The target was a methyltransferase family protein from Acidobacteriaceae. Its site combined the face of a helix, an exposed strand beside it, and the surrounding loops and strands.

Target sequence: MLNFFGSHGSTSEREEAVRESRKSSGWAQLQKHLATHEGLRILDIGPTSAININYITSLGHSIYMANLVDEAAKPEYMVAGEGGEAKHFDVERFVKANLDFAGRMFDVVTFWDTADYLPAQLLAPVIDRIHEVMLPGGVLLGFFHSKSNAGEVRFSRYHLTATDAIDIQRTGAHPILHVYNNRQIEKLLHAFSGYRFFLAKDNLSEVLATR

Starting minibinder, 94 residues: MSPREEARDYLRQFREIAAPFAGRPTYRELKAALETAANAPTPDIPLADLEVLWHAILRLWNDRMKNPEMSGDPELVALAREIATFADETWEAA

This is the structural model for those sequences.
Amino acid sequence: MLNFFGSHGSTSEREEAVRESRKSSGWAQLQKHLATHEGLRILDIGPTSAININYITSLGHSIYMANLVDEAAKPEYMVAGEGGEAKHFDVERFVKANLDFAGRMFDVVTFWDTADYLPAQLLAPVIDRIHEVMLPGGVLLGFFHSKSNAGEVRFSRYHLTATDAIDIQRTGAHPILHVYNNRQIEKLLHAFSGYRFFLAKDNLSEVLATR
Amino acid sequence: MSPREEARDYLRQFREIAAPFAGRPTYRELKAALETAANAPTPDIPLADLEVLWHAILRLWNDRMKNPEMSGDPELVALAREIATFADETWEAA
Repeated sequence: MLNFFGSHGSTSEREEAVRESRKSSGWAQLQKHLATHEGLRILDIGPTSAININYITSLGHSIYMANLVDEAAKPEYMVAGEGGEAKHFDVERFVKANLDFAGRMFDVVTFWDTADYLPAQLLAPVIDRIHEVMLPGGVLLGFFHSKSNAGEVRFSRYHLTATDAIDIQRTGAHPILHVYNNRQIEKLLHAFSGYRFFLAKDNLSEVLATR
Repeated sequence: MSPREEARDYLRQFREIAAPFAGRPTYRELKAALETAANAPTPDIPLADLEVLWHAILRLWNDRMKNPEMSGDPELVALAREIATFADETWEAA
């Protein structure tokens, strides 16, 4: 079955391919790290792009991709409960199908704003599984929207650059499902050895979490 | 070259370079997607077919990374990067 919620955005209504350049303190730190090391393994979560593949590989790194938001929208993960109970999301099946890397471990995970677009019951298991596949000392970069963005901002494509900026391209497909406060984010990151928040300028907080 | 002609060239290269991996589902999926693009009814490839191609190349990319037999083949890596770039840029330009 063709999935129209892929990395190129919605096929039913195509929006103009406008890219906005946005400075990111979290990306600035990761970009510097990537530029000064070789042989790192990056898991890019979201609707990746050829720009990201080419940038990461040009630095001598490996990139793996998963678009968890598009996958979570698929009906196959909603299963009937026992004895005619209401349908529920098959979290175990989702994690096994989408976050199995054959024993490969990651130095960097670019999670972007994925958390705000996932069904709430899926987020903690996803974060816990990502932690399991990260190397000790590995870093996760996550973005979290404020409440004021909740009705306005759709899931975006994030294009890497060789600078302290990222290029954000609207996909138009998915609305924000949940907004998390700092206490909830800290609880989600309970297994990480540390984390650091950066000041939001456009209602988008950034978190660097270390395994 | 038109997008259809480029897809035909990539299909030819893929058959040669990826032949050792012909038993894998990701190989068959990408080959089928390239065949569809290469046989587009006009010189331009329909957007839906470019999206199928994009997803097929990403699945092959991840499969390659997970499997030692595929992971070290520099010709396959280079071709996969070229096909990914082709699919993404052609979709963006349309």

The binder's third helix lay across target T48 to M65 and reached the loop around target A102, while its fifth helix ran past target N54 and T57 toward R157. All structures and outcomes here were computed, not measured. Each candidate made one mutation in the baseline, the best design at that point.

The first candidate changed R to T at position 81, in the fifth helix, where the arginine hydrogen-bonded to target N54 and T57 and rested against T57. Predicted binding was far weaker, and the baseline stood. No reliable bound arrangement emerged, so the new contacts could not be read, but threonine was probably too short to reach the target helix as arginine had.

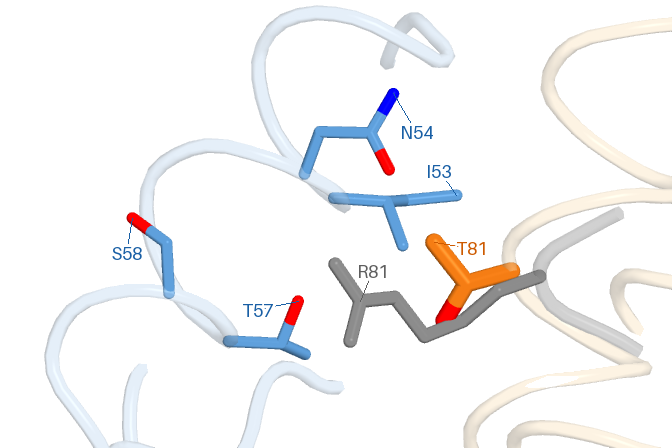
R to T at binder position 81 near target I53, N54, T57 and S58, with the old side chain gray, the new one orange and target residues blue. Dashes in these pictures mark polar contacts in a single prediction; the text follows the consensus of the predictions, so the two can differ.

Next came P to S at position 68, in the fourth helix, where the proline only grazed target R104. This candidate ranked far worse and was dropped. Its placement on the target was uncertain, and so slight a contact does not explain the loss. Proline's rigid backbone may have helped shape the segment just after the third helix.

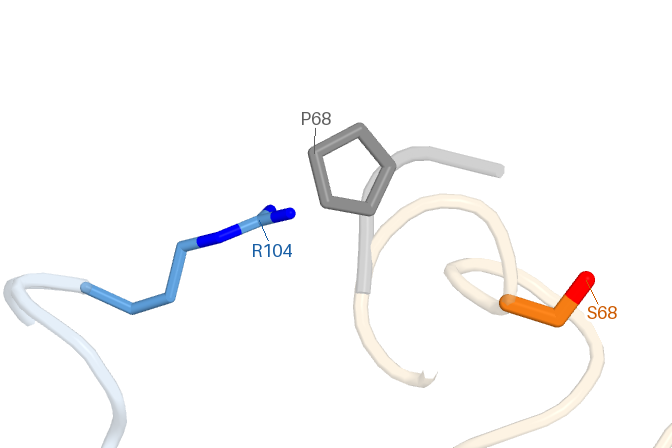
P to S at binder position 68, overlaid on the baseline pose beside target R104.

The mutation of V to Y at position 52 altered a third-helix residue with no consistent target contact. It was predicted to impair binding severely, so valine stayed. The complex could not be modelled with confidence. No lost contact accounts for this, though the much larger ring may have disturbed the binder's own packing.

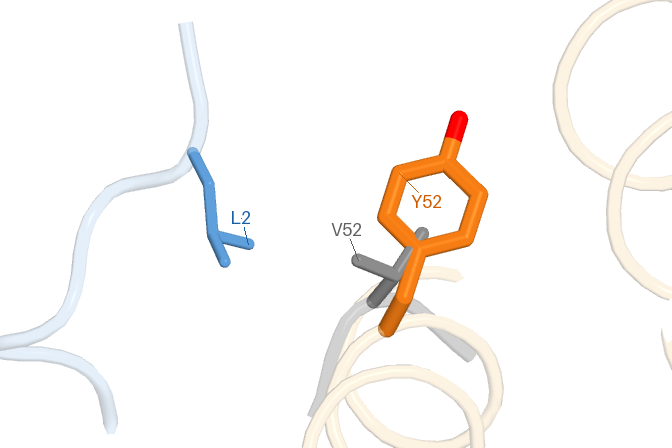
V to Y at binder position 52, overlaid on the baseline pose near target L2.

Near the end of the fifth helix, E to Q at position 92 replaced a glutamate that formed salt bridges with target R19 and R157 and a hydrogen bond with Q169. The candidate ranked better and became the baseline. Glutamine hydrogen-bonded to target R19 and Q169; elsewhere, binder M65 gained contact with target I63, and binder H55 lost contact with target G6. A neutral amide of the same length apparently suited this polar patch, although the contacts do not show why giving up salt bridges helped.

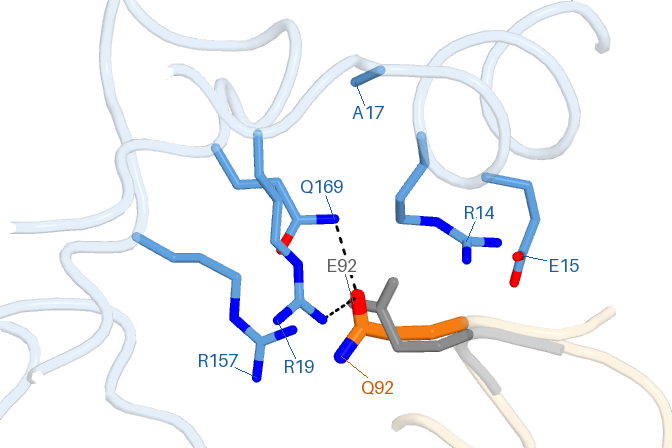
E to Q at binder position 92, with target R14, E15, R19, R157 and Q169.

With binder Q92 carried forward, L to F at position 60 changed a third-helix leucine that had no regular partner on the target. Predicted binding was essentially unchanged, and the baseline was kept. Phenylalanine likewise stayed clear of the target, so its extra surface presumably had nothing to offer the interface. Binder M65 lost its contact with target I63, suggesting that this contact mattered little.

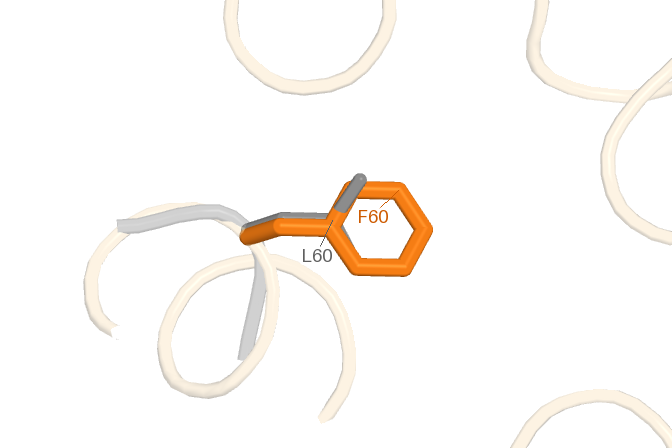
L to F at binder position 60, with no target residue near enough to be drawn.

In the fifth helix, D to S at position 88 replaced an aspartate that sat against target A50, hydrogen-bonded to its backbone and formed a salt bridge with target R157. The candidate was predicted to bind far worse and was set aside. Serine merely brushed target F5 and A50, and binder M65 again left target I63. The carboxylate had probably done two jobs, engaging the backbone at the start of a target helix and pairing with arginine, and a short neutral hydroxyl replaced neither.

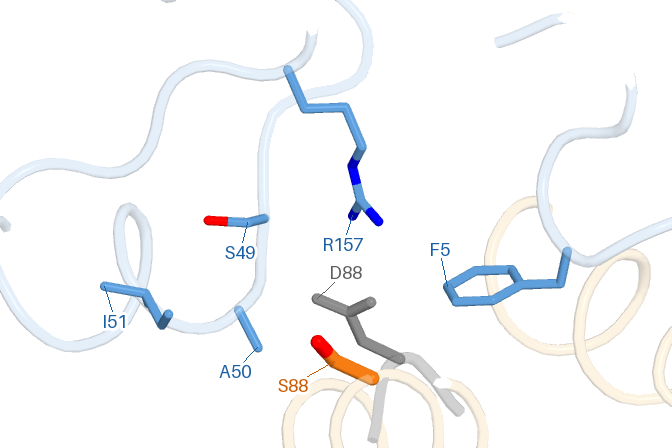
D to S at binder position 88, with target F5, S49, A50, I51 and R157.

Another candidate changed E to P at position 51, where the third-helix glutamate lay against target F5. It ranked far worse, leaving the baseline in place. There was no dependable pose to inspect. Proline lacks the backbone hydrogen that a helix uses for bonding, so distortion of this interface helix was a plausible cause, beyond any loss of side-chain contact.

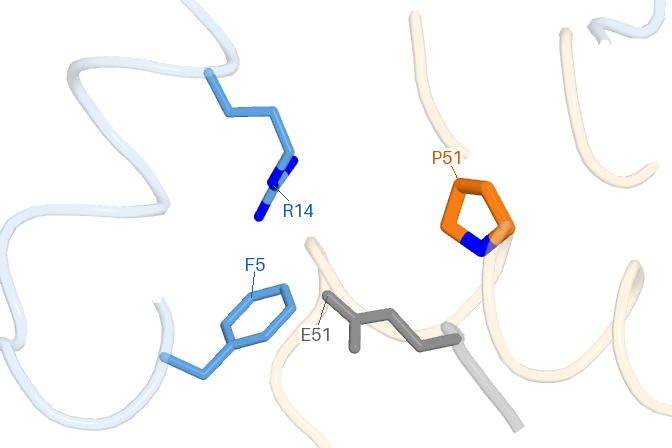
E to P at binder position 51, overlaid on the baseline pose near target F5 and R14.

Further along that helix, N to R at position 62 replaced an asparagine that hydrogen-bonded to the backbone of target M65. The mutation was predicted to weaken binding greatly and was not kept. The binder could not be placed reliably. A bond to a strand's backbone requires a close approach, which may have left too little room for a long, charged side chain.

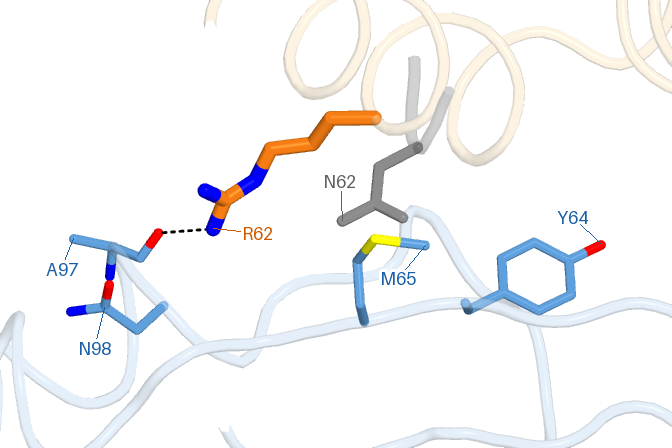
N to R at binder position 62, with target Y64, M65, A97 and N98.

At the end of the third helix, K to H at position 66 exchanged a lysine that hydrogen-bonded to the backbone of target D100 and lay along F101 and A102. Predicted binding was much weaker, so lysine remained. Histidine touched only target A102. Binder R64 gained a hydrogen bond to the backbone of target I63, and binder M65 traded contacts with target S62 and I63 for F101 and R104. These adjustments apparently could not replace the reach of lysine's amino group.

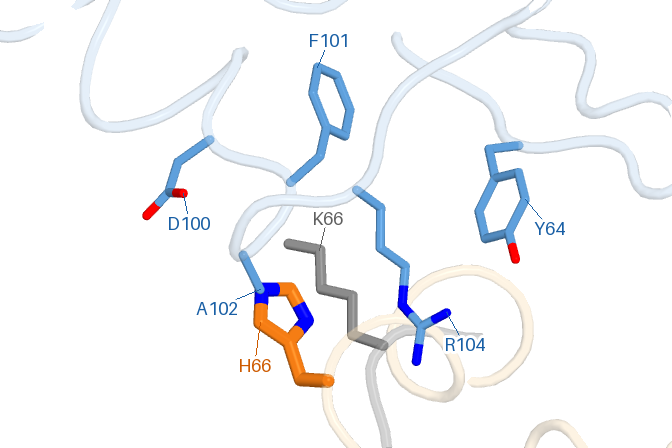
K to H at binder position 66, with target Y64, D100, F101, A102 and R104.

The mutation of Q to H at position 92 replaced the glutamine that hydrogen-bonded to target R19 and Q169. The candidate ranked about level with the baseline, which retained glutamine. Histidine leaned on target R157 and hydrogen-bonded to it, while the binder shifted and its M65 lost contact with target I63. This patch seemed able to offer different partners to different uncharged polar side chains.

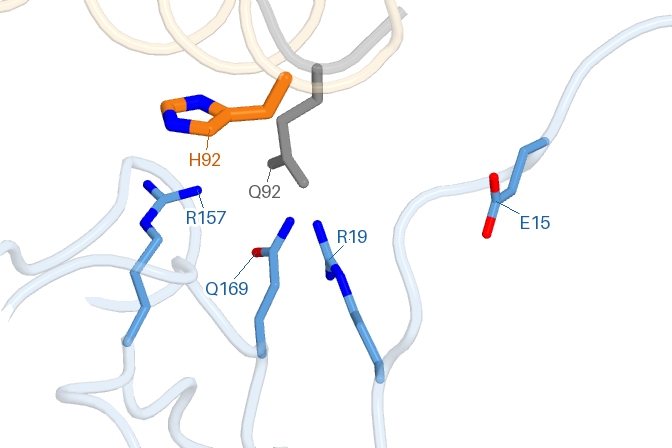
Q to H at binder position 92, with target E15, R19, R157 and Q169.

A charge reversal followed, K to E at position 66, at the lysine that bonded to the backbone of target D100 and touched F101 and A102. It was predicted to bind far worse and was discarded. Glutamate kept only the contact with target A102, and binder M65 parted from target I63. A carboxylate cannot donate a hydrogen bond to a backbone carbonyl. Since histidine had also fared badly, the missing bond was a likelier common cause than negative charge alone.

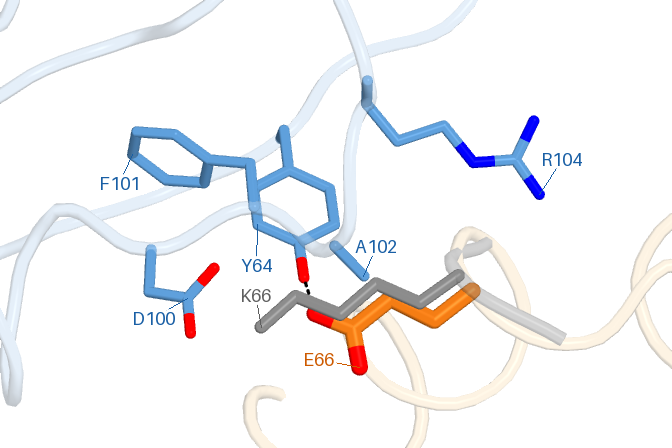
K to E at binder position 66, with target Y64, D100, F101, A102 and R104.

The next candidate changed W to L at position 54, where the third-helix tryptophan covered target T48, S49 and A50. It ranked far worse, and tryptophan was retained. The prediction gave no trustworthy complex. Leucine preserved hydrophobic character, but probably could not match a broad, flat ring spread over the stretch leading into the target helix.

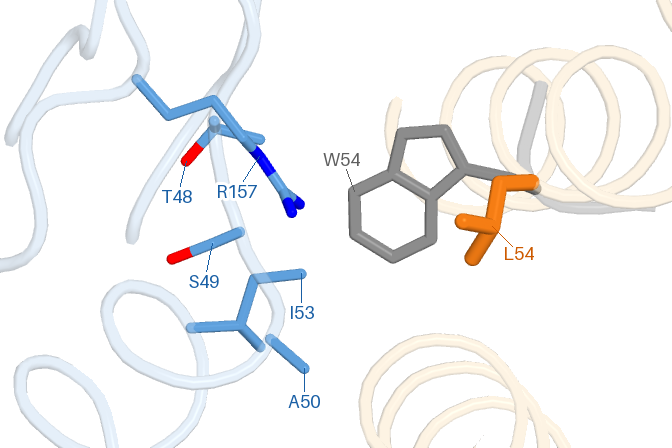
W to L at binder position 54, overlaid on the baseline pose with target T48, S49, A50, I53 and R157.

In the fifth helix, W to R at position 91 replaced a tryptophan that rested on target F5 in the baseline. Predicted binding was stronger, and this candidate became the baseline, carrying both R91 and Q92. Arginine formed a salt bridge with target E15, despite lying near the positive charge of target R157. Binder Q92 also gained a hydrogen bond to target E15, and binder N62 settled against target M65, while binder M65 lost contact with target I63. The polar network around the target glutamate plausibly outweighed both the repulsion and the lost aromatic contact.

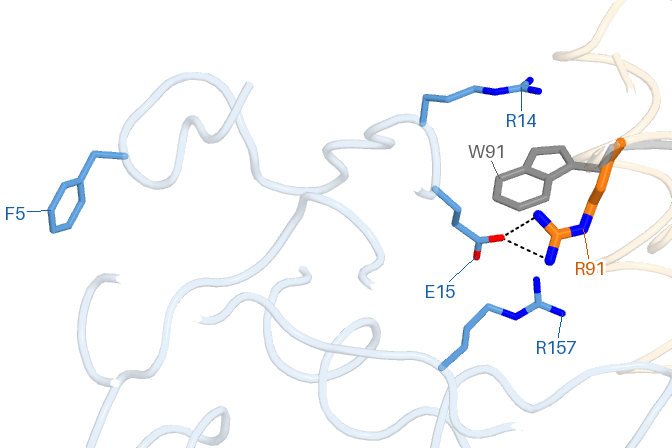
W to R at binder position 91, with target F5, R14, E15 and R157.

On that baseline, N to E at position 62 changed the asparagine that now both touched target M65 and hydrogen-bonded to its backbone. The mutation was predicted to impair binding sharply and was rejected. The bound geometry was too uncertain to interpret. With arginine and glutamate both ranking poorly, the position probably depended on a compact, neutral amide fitting against the strand.

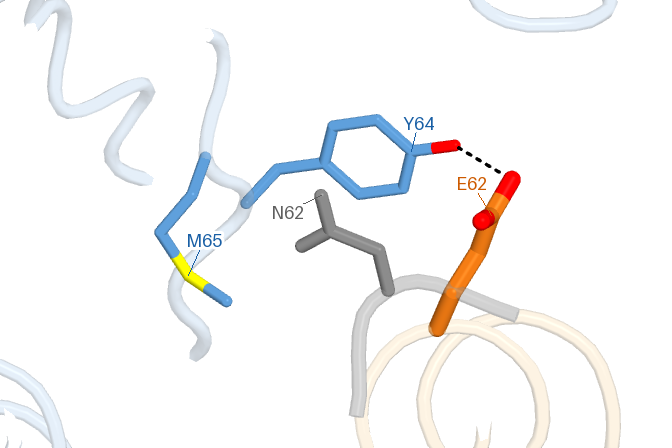
N to E at binder position 62, with target Y64 and M65.

The mutation of K to Q at position 66 replaced a lysine that, in this baseline, lay against target Y64 and A102 and still bonded to the backbone of D100. The candidate ranked far worse, and the baseline held. Glutamine contacted only target A102. At the other end of the interface, binder L47 lost target R14, and binder R91 and Q92 lost their bonds to target E15. Glutamine can donate hydrogen bonds, yet like histidine and glutamate it missed the target backbone, suggesting that lysine's length, its positive charge or both were needed.

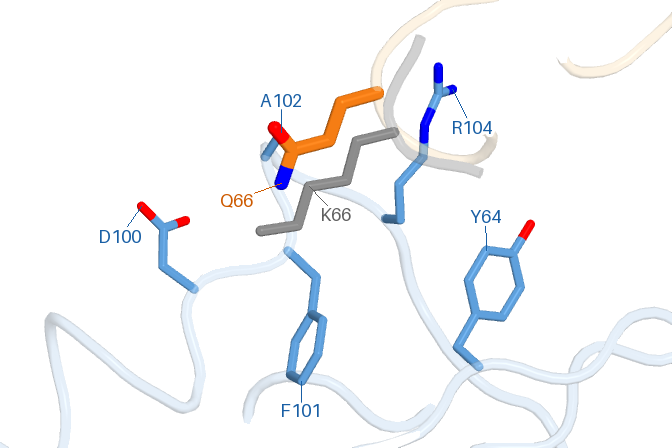
K to Q at binder position 66, with target Y64, D100, F101, A102 and R104.

The best design overall combined E to Q at position 92 with W to R at position 91. It ranked far better than the starting binder, and its interface was predicted with confidence.

Final sequence: MSPREEARDYLRQFREIAAPFAGRPTYRELKAALETAANAPTPDIPLADLEVLWHAILRLWNDRMKNPEMSGDPELVALAREIATFADETRQAA

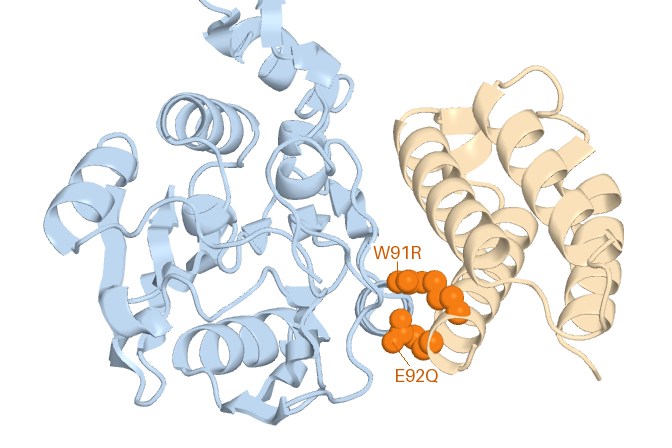
The whole final complex, with the target pale blue, the binder pale orange and the side chains of binder R91 and Q92 as orange spheres.

For this target, the predictions favored a binder that engaged exposed backbone with side chains of the right reach: asparagine at binder position 62 for target M65, lysine at 66 for target D100, and aspartate at 88 for target A50, with a salt bridge to R157. They also favored a broad aromatic ring at binder position 54 over target T48 to A50, and a long hydrogen-bond donor such as arginine at 81 for target N54 and T57. Binder L58, W61 and M65 supplied hydrophobic contact in the modelled interface, but were never varied.

The predicted gains came at the end of the fifth helix, from arginine at binder position 91 facing target E15 and a neutral polar residue at 92, where glutamine and histidine ranked alike. The predictions disfavored shortening the anchoring side chains, placing a longer charged residue at binder position 62, introducing proline at 51, replacing it with serine at 68, or putting a bulky tyrosine at 52. Having little or no contact with the target did not make a position safe to change.